# A nanobody interface with Immunity protein 51

The target was Immunity protein 51 of a polymorphic toxin system: MTRLFLVKDGETELWVAALVDEDVWTYVGNTGKFHRNEGARHDYYFLNELEYVEIGIAEAQRLIRAGVGKVDEAEFPDSVQRWQQDTEPMDAEVVFASMAADLA

The starting nanobody, numbered sequentially rather than by an antibody scheme, was: QGQLVESGGGLVQPGGSLRLSCADAGSTSPDDATAWYRQAPGKERELVARIWWLGYKRYADFVKGRFTISRDNAKSTLYLQMNSLKPEDTAMYYCARDDVGGRVYRDYWGQGTRVTVSA

The predicted pose of the binder on its target:
Amino acid sequence: MTRLFLVKDGETELWVAALVDEDVWTYVGNTGKFHRNEGARHDYYFLNELEYVEIGIAEAQRLIRAGVGKVDEAEFPDSVQRWQQDTEPMDAEVVFASMAADLA
Amino acid sequence: QGQLVESGGGLVQPGGSLRLSCADAGSTSPDDATAWYRQAPGKERELVARIWWLGYKRYADFVKGRFTISRDNAKSTLYLQMNSLKPEDTAMYYCARDDVGGRVYRDYWGQGTRVTVSA
Repeated sequence: MTRLFLVKDGETELWVAALVDEDVWTYVGNTGKFHRNEGARHDYYFLNELEYVEIGIAEAQRLIRAGVGKVDEAEFPDSVQRWQQDTEPMDAEVVFASMAADLA
Repeated sequence: QGQLVESGGGLVQPGGSLRLSCADAGSTSPDDATAWYRQAPGKERELVARIWWLGYKRYADFVKGRFTISRDNAKSTLYLQMNSLKPEDTAMYYCARDDVGGRVYRDYWGQGTRVTVSA
């Protein structure tokens, strides 16, 4: 089961997240992929510090094209490098296809 | 493992500044969410600031722009710059890394560093 969310803090749109079974993935614009994110999972289930607004594929695609989840690599080089070295990312199309399969 | 070491606390006058440091020798993921908490005598531990995996920073309402959280991933060190300190900021300050994965809570709290703000 896959569900998509816009993660927000007040009016600030932070990133697009996917709940895939019990795991939380976040879209990182710098890599163009979804990455498993244990900090986001912790917040989703336990901290609830950020707001998770459920969205559809079309809205997720719009947010991604608008640059949500992309950071200035000069400001966060270690974080971007870490994500670039992830050996198990998911293409956005794979995530979106898993939603379509669930609806079928 | 649970070797979080807070430092930088001390006695300071109202309006003063301190910079807290948290050395996390066990940290292997600089993109984990990490935080500063504090606990005043007789009160529950409360969040002060959190820095998220893409560098987004979130602060408790009482901070009101006075504190800045930051992280130096190359040094595995979390910082809290505290300015315009007030007596109500008097507390033990703790850094926390993770509850990694949110699946198993771990006691990765250090001994804390004491901050005392008094005339």

All structures and binding effects here were computed, not measured, and may be mistaken.

## CDR1 and CDR2

The first step was Pro30→Asp in the binder's CDR1, and per the model it probably lowered affinity sharply. Proline had only grazed the target's helical Arg82, and the variant could not be placed reliably. A possible charge pair with that arginine brought no benefit, perhaps because the loop depended on proline's rigidity. The starting design remained the current lead.

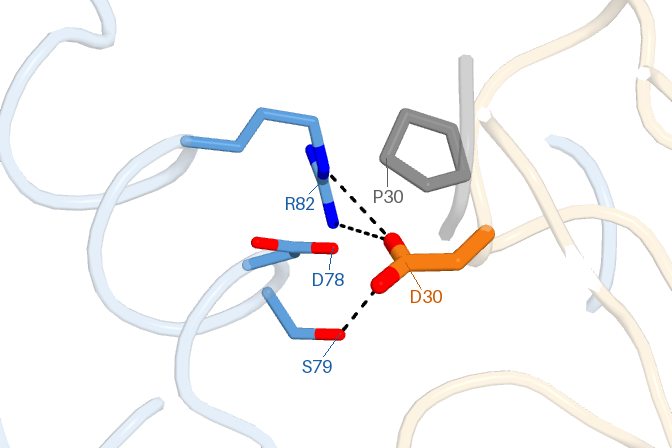
Pro30→Asp, with the old side chain in gray, the new one in orange, and target Asp78, Ser79 and Arg82 in blue. Here and below, any dashes link polar atoms that lie close in one sampled model; only those that persist from model to model count as bonds in the text.

The modeled complex suggested that Trp52→His in CDR2 greatly loosened binding versus the current lead. Tryptophan had rested against target Trp15, Asp43, Glu49 and Leu50, whereas histidine gave no dependable arrangement. Its smaller, more polar ring may have been a poor partner for the hydrophobic members of that patch.

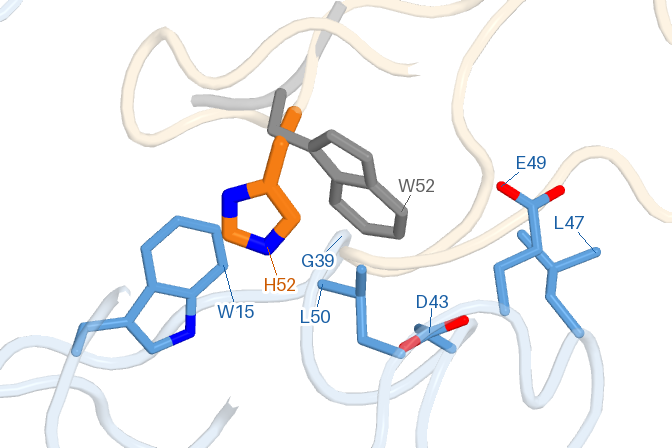
Trp52→His, overlaid on the earlier pose, with target Trp15, Asp43, Glu49 and Leu50.

Under Asp31→Tyr in CDR1, predicted binding was severely impaired. Aspartate had lain against target Arg82 and formed a salt bridge with it. A bulky, neutral tyrosine could not supply that charge pair, which may explain why the binder's position became uncertain.

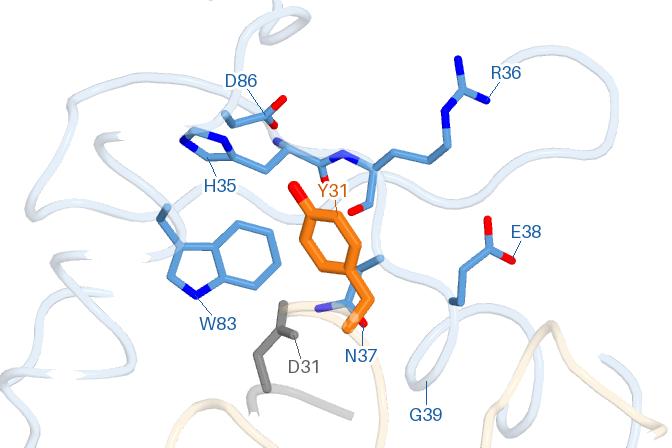
Asp31→Tyr, overlaid on the earlier pose, with target Asn37, Glu38 and Trp83.

## CDR3 beside target Glu38

In the next step, Val100→Ala kept computed binding about steady. Valine had touched target Glu38, while the shorter alanine made no lasting contact, so that interaction seemed to contribute little. The edit was not kept.

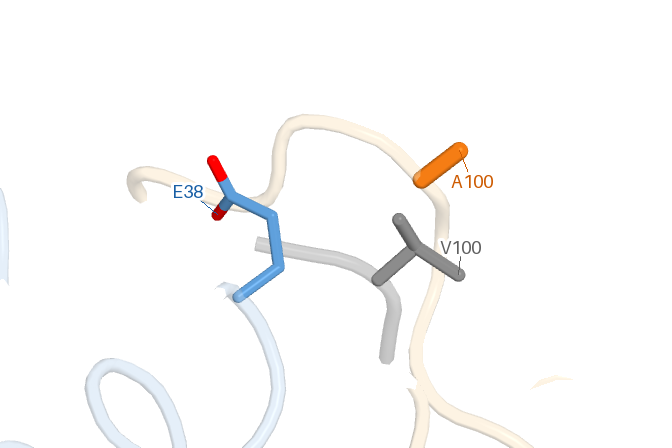
Val100→Ala beside target Glu38.

Summed up in a word, the prediction for Asp99→Gln was neutral. Aspartate had no stable partner on the target, and glutamine settled against Glu38 as binder Val100 lost it. In CDR1, Thr28 gained a backbone hydrogen bond to target Arg82, while Pro30 and Asp31 met target Trp83 and Asn37, respectively. The added contacts brought no clear advantage, and the current lead stood.

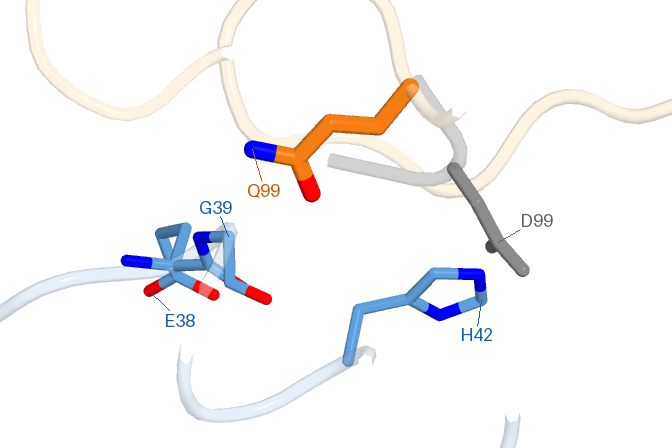
Asp99→Gln with target Glu38, Gly39 and His42.

## Along CDR2 and CDR3

Computationally, the binder carrying Tyr56→Val in CDR2 bound far less favorably than the current lead. Tyrosine had hydrogen-bonded to Asp9 and packed against Asp9 and Leu14 on the target's strands. The valine variant found no convincing placement, plausibly because it lacked both the ring's reach and the hydroxyl.

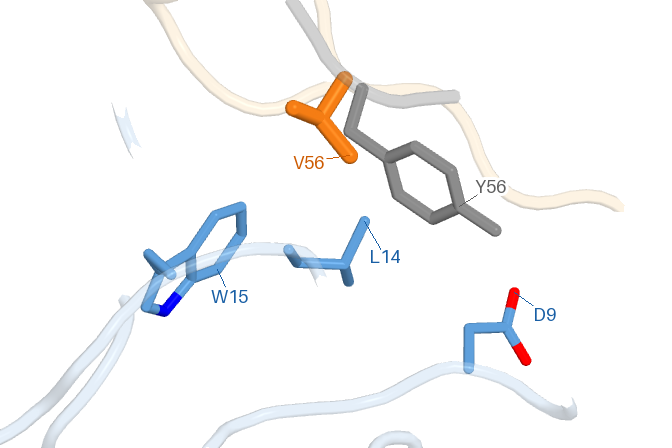
Tyr56→Val, overlaid on the earlier pose, with target Asp9, Leu14 and Trp15.

Per the model, Gly101→Asp in CDR3 probably did not alter affinity. Neither residue consistently touched the target. Elsewhere, binder Thr28 gained a backbone hydrogen bond to target Arg82 and binder Trp53 reached target Gly39, without apparent benefit. Glycine stayed.

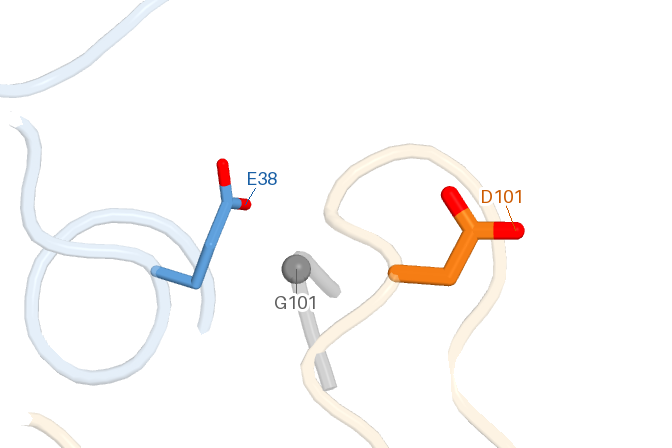
Gly101→Asp near target Glu38.

The modeled complex suggested that Trp52→Met loosened binding relative to the current lead. Of tryptophan's target partners, methionine kept only Leu50, and the binder shifted. Its Ile51 and Leu54 picked up target Phe76 and Trp15, while its Arg50 and Val100 lost their packing against target Glu49 and Glu38. A flexible hydrophobic chain appeared to be an incomplete substitute for the ring.

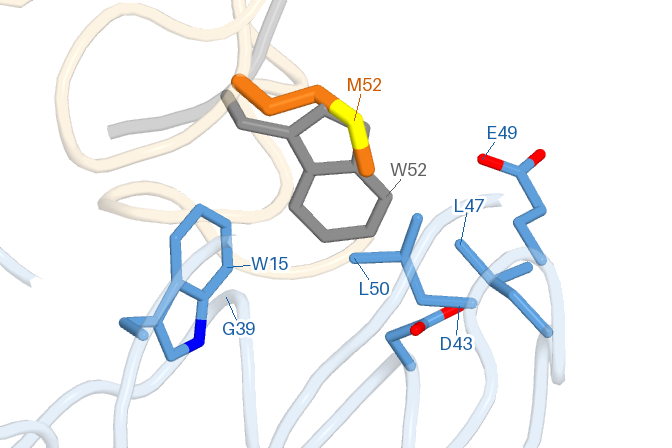
Trp52→Met with target Trp15, Asp43, Glu49 and Leu50.

With Arg58→Tyr in CDR2, modeled binding was heavily impaired. Arginine had formed a salt bridge with target Asp9 and leaned against Glu49, but the variant had no trustworthy bound position. The likely cost was the loss of positive charge beside these acidic residues.

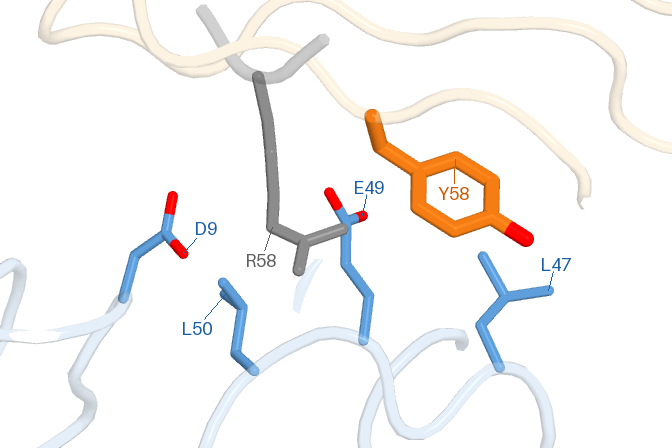
Arg58→Tyr with target Asp9, Glu49 and Leu50.

Next, Trp53→Ser in CDR2 held predicted binding roughly level. Tryptophan had spread across target Trp15, Thr26, Val28, Asn37 and Trp83. Serine instead made a hydrogen bond to target Asn37 and a backbone hydrogen bond to Ser79, while binder Leu54 moved against target Trp15. These gains may have offset the lost packing, but the current lead kept its tryptophan.

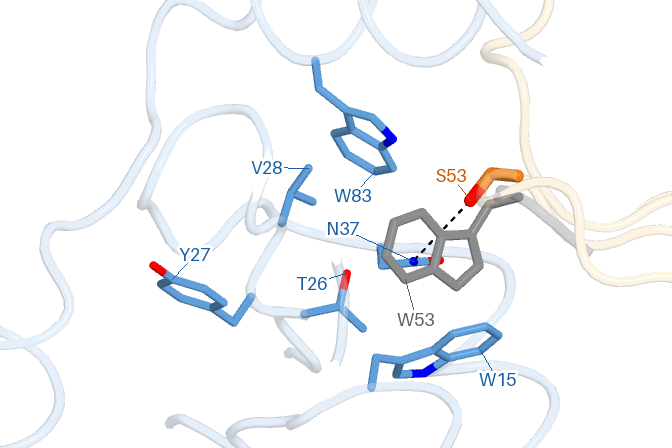
Trp53→Ser with target Trp15, Thr26, Val28, Asn37 and Trp83.

Put briefly, the computed verdict on Tyr56→Met was much worse. Tyrosine had engaged target Asp9 and Leu14, whereas methionine left the complex poorly defined. As with valine, hydrophobicity alone seemed unable to replace a ring bearing a hydrogen-bond donor.

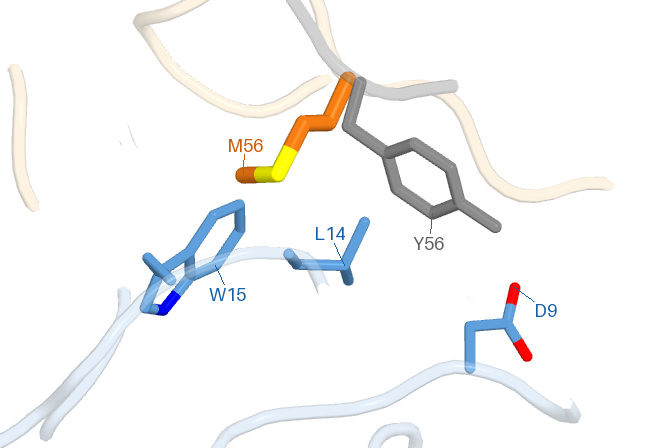
Tyr56→Met, overlaid on the earlier pose, with target Asp9, Leu14 and Trp15.

Computationally, the binder carrying Trp52→Phe bound more favorably than the current lead. Phenylalanine retained only target Leu50, and the pose shifted. Neighboring binder Trp53 gained target Gly39, Asp43 and Leu50 while leaving Thr26 and Trp83, and binder Arg50 stopped packing against target Glu49.

Methionine had also kept Leu50, so that contact alone could not explain the gain. A compact, nonpolar ring may have let Trp53 resettle in a way that polar histidine and flexible methionine did not. This variant became the current lead, and Phe52 was carried forward.

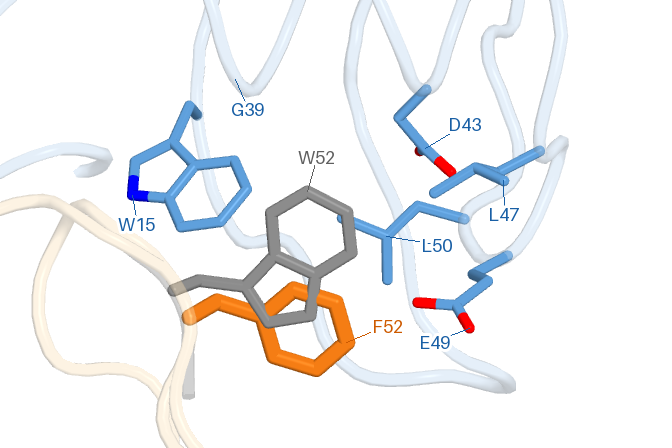
Trp52→Phe with target Trp15, Gly39, Asp43, Glu49 and Leu50.

## CDR2 near target Asp9 and Leu50

Per the model, Arg58→Met probably caused a large drop in affinity. In the current lead, arginine formed a salt bridge with target Asp9 and a hydrogen bond to the backbone of Glu49. Methionine merely brushed those residues and Leu50, and binder Arg103 lost its salt bridge to target Asp23. Length without charge or hydrogen-bond donors appeared insufficient.

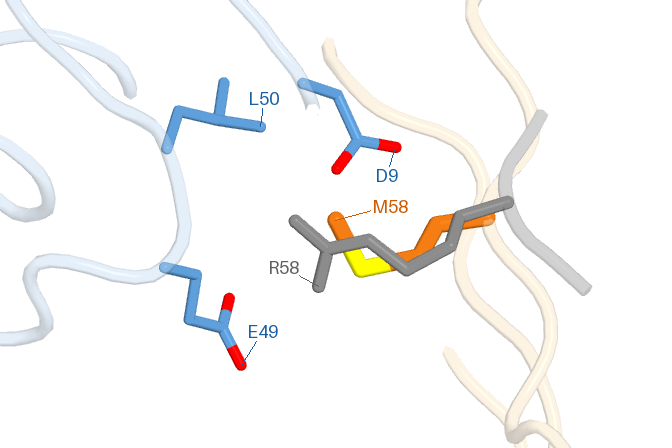
Arg58→Met with target Asp9, Glu49 and Leu50.

The modeled complex suggested that Trp53→Tyr weakened binding versus the current lead. Tyrosine kept the packing against target Trp15, Asn37, Gly39, Ala40 and Leu50, lost Asp43, and added a hydrogen bond to the target's own Tyr52. The broader tryptophan ring may have filled this site better. Serine had been tolerated here, but beside binder Trp52 and before the pose shifted, so the position's needs may have changed.

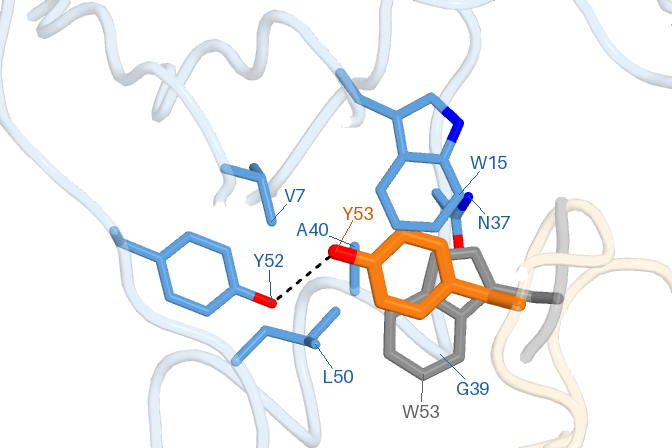
Trp53→Tyr with target Trp15, Asn37, Gly39, Ala40, Leu50 and Tyr52.

Under Arg58→Phe, predicted binding was greatly impaired. Arginine's links to target Asp9 and Glu49 gave way to an uncertain docking. As with tyrosine, an uncharged ring seemed ill suited to this acidic site.

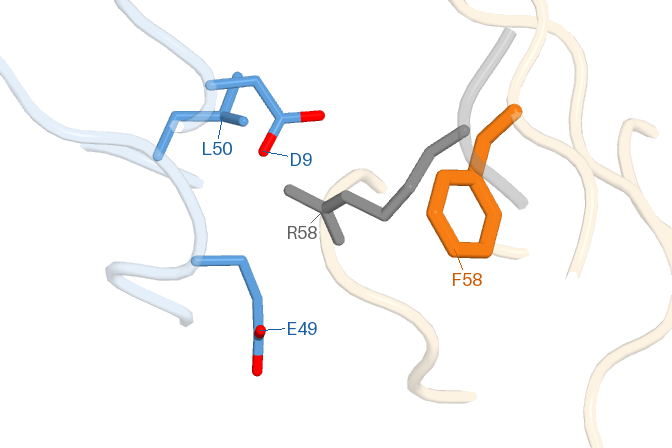
Arg58→Phe with target Asp9, Glu49 and Leu50.

In the following step, Arg58→Ser lowered computed binding steeply. No reliable complex emerged. Serine could donate a hydrogen bond, but it was uncharged and presumably too short to span target Asp9 and the Glu49 backbone as arginine had. The current lead retained Arg58.

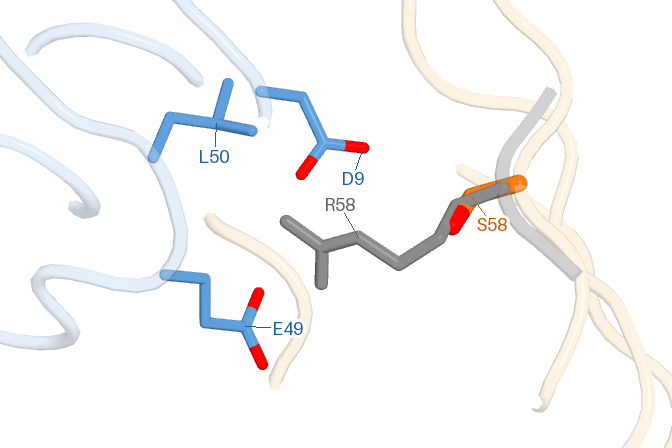
Arg58→Ser with target Asp9, Glu49 and Leu50.

## The middle of CDR3

In a word, the prediction for Gly101→Lys was better. Neither glycine nor lysine held a steady contact with the target, but binder Arg103 gained a salt bridge to target Glu22. Since aspartate here had made little difference, lysine may have helped by adjusting the loop or adding positive charge near an acidic surface. Its own contacts did not explain the gain. The edit joined the current lead.

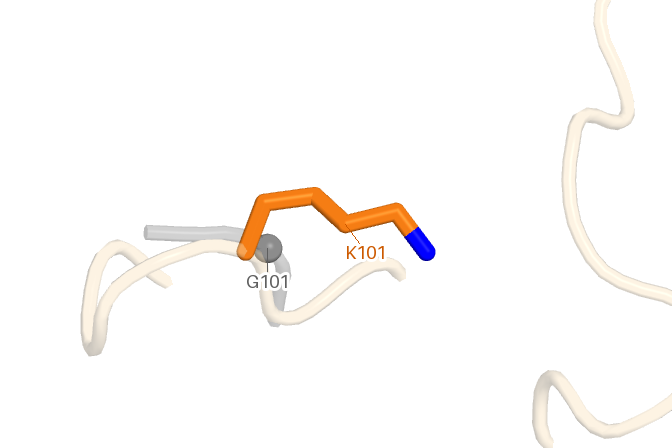
Gly101→Lys, with no target residue close enough to be drawn.

## The whole interface

The best design overall combined Trp52→Phe and Gly101→Lys: QGQLVESGGGLVQPGGSLRLSCADAGSTSPDDATAWYRQAPGKERELVARIFWLGYKRYADFVKGRFTISRDNAKSTLYLQMNSLKPEDTAMYYCARDDVKGRVYRDYWGQGTRVTVSA

It was predicted to bind far better than the starting design, and its interface was modeled with confidence.

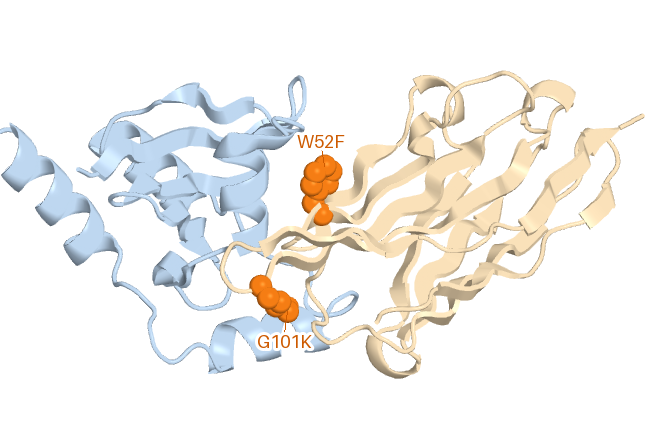
The final complex, with the target in pale blue, the binder in pale orange, and the changed side chains Phe52 and Lys101 as orange spheres.

The predictions favored an interface carried mainly by the binder's CDR2. Position 58 called for a long, positive arginine to pair with target Asp9 and Glu49, and position 56 for a tyrosine to hydrogen-bond to Asp9 and cover Leu14. Position 52 did best with a compact, nonpolar phenylalanine against target Leu50. Alongside it, position 53 preferred tryptophan to tyrosine for packing between target Trp15 and the helix around Gly39.

In CDR1, the models favored keeping rigid Pro30 and acidic Asp31 beside the target helix bearing Arg82. In CDR3, positions 99 and 100 tolerated the edits tried, and lysine was favored at 101, with Arg103 pairing with target Glu22 and Asp23. The predictions argued against uncharged residues at binder position 58, nonaromatic ones at 56, histidine or methionine at 52, aspartate at 30 and tyrosine at 31.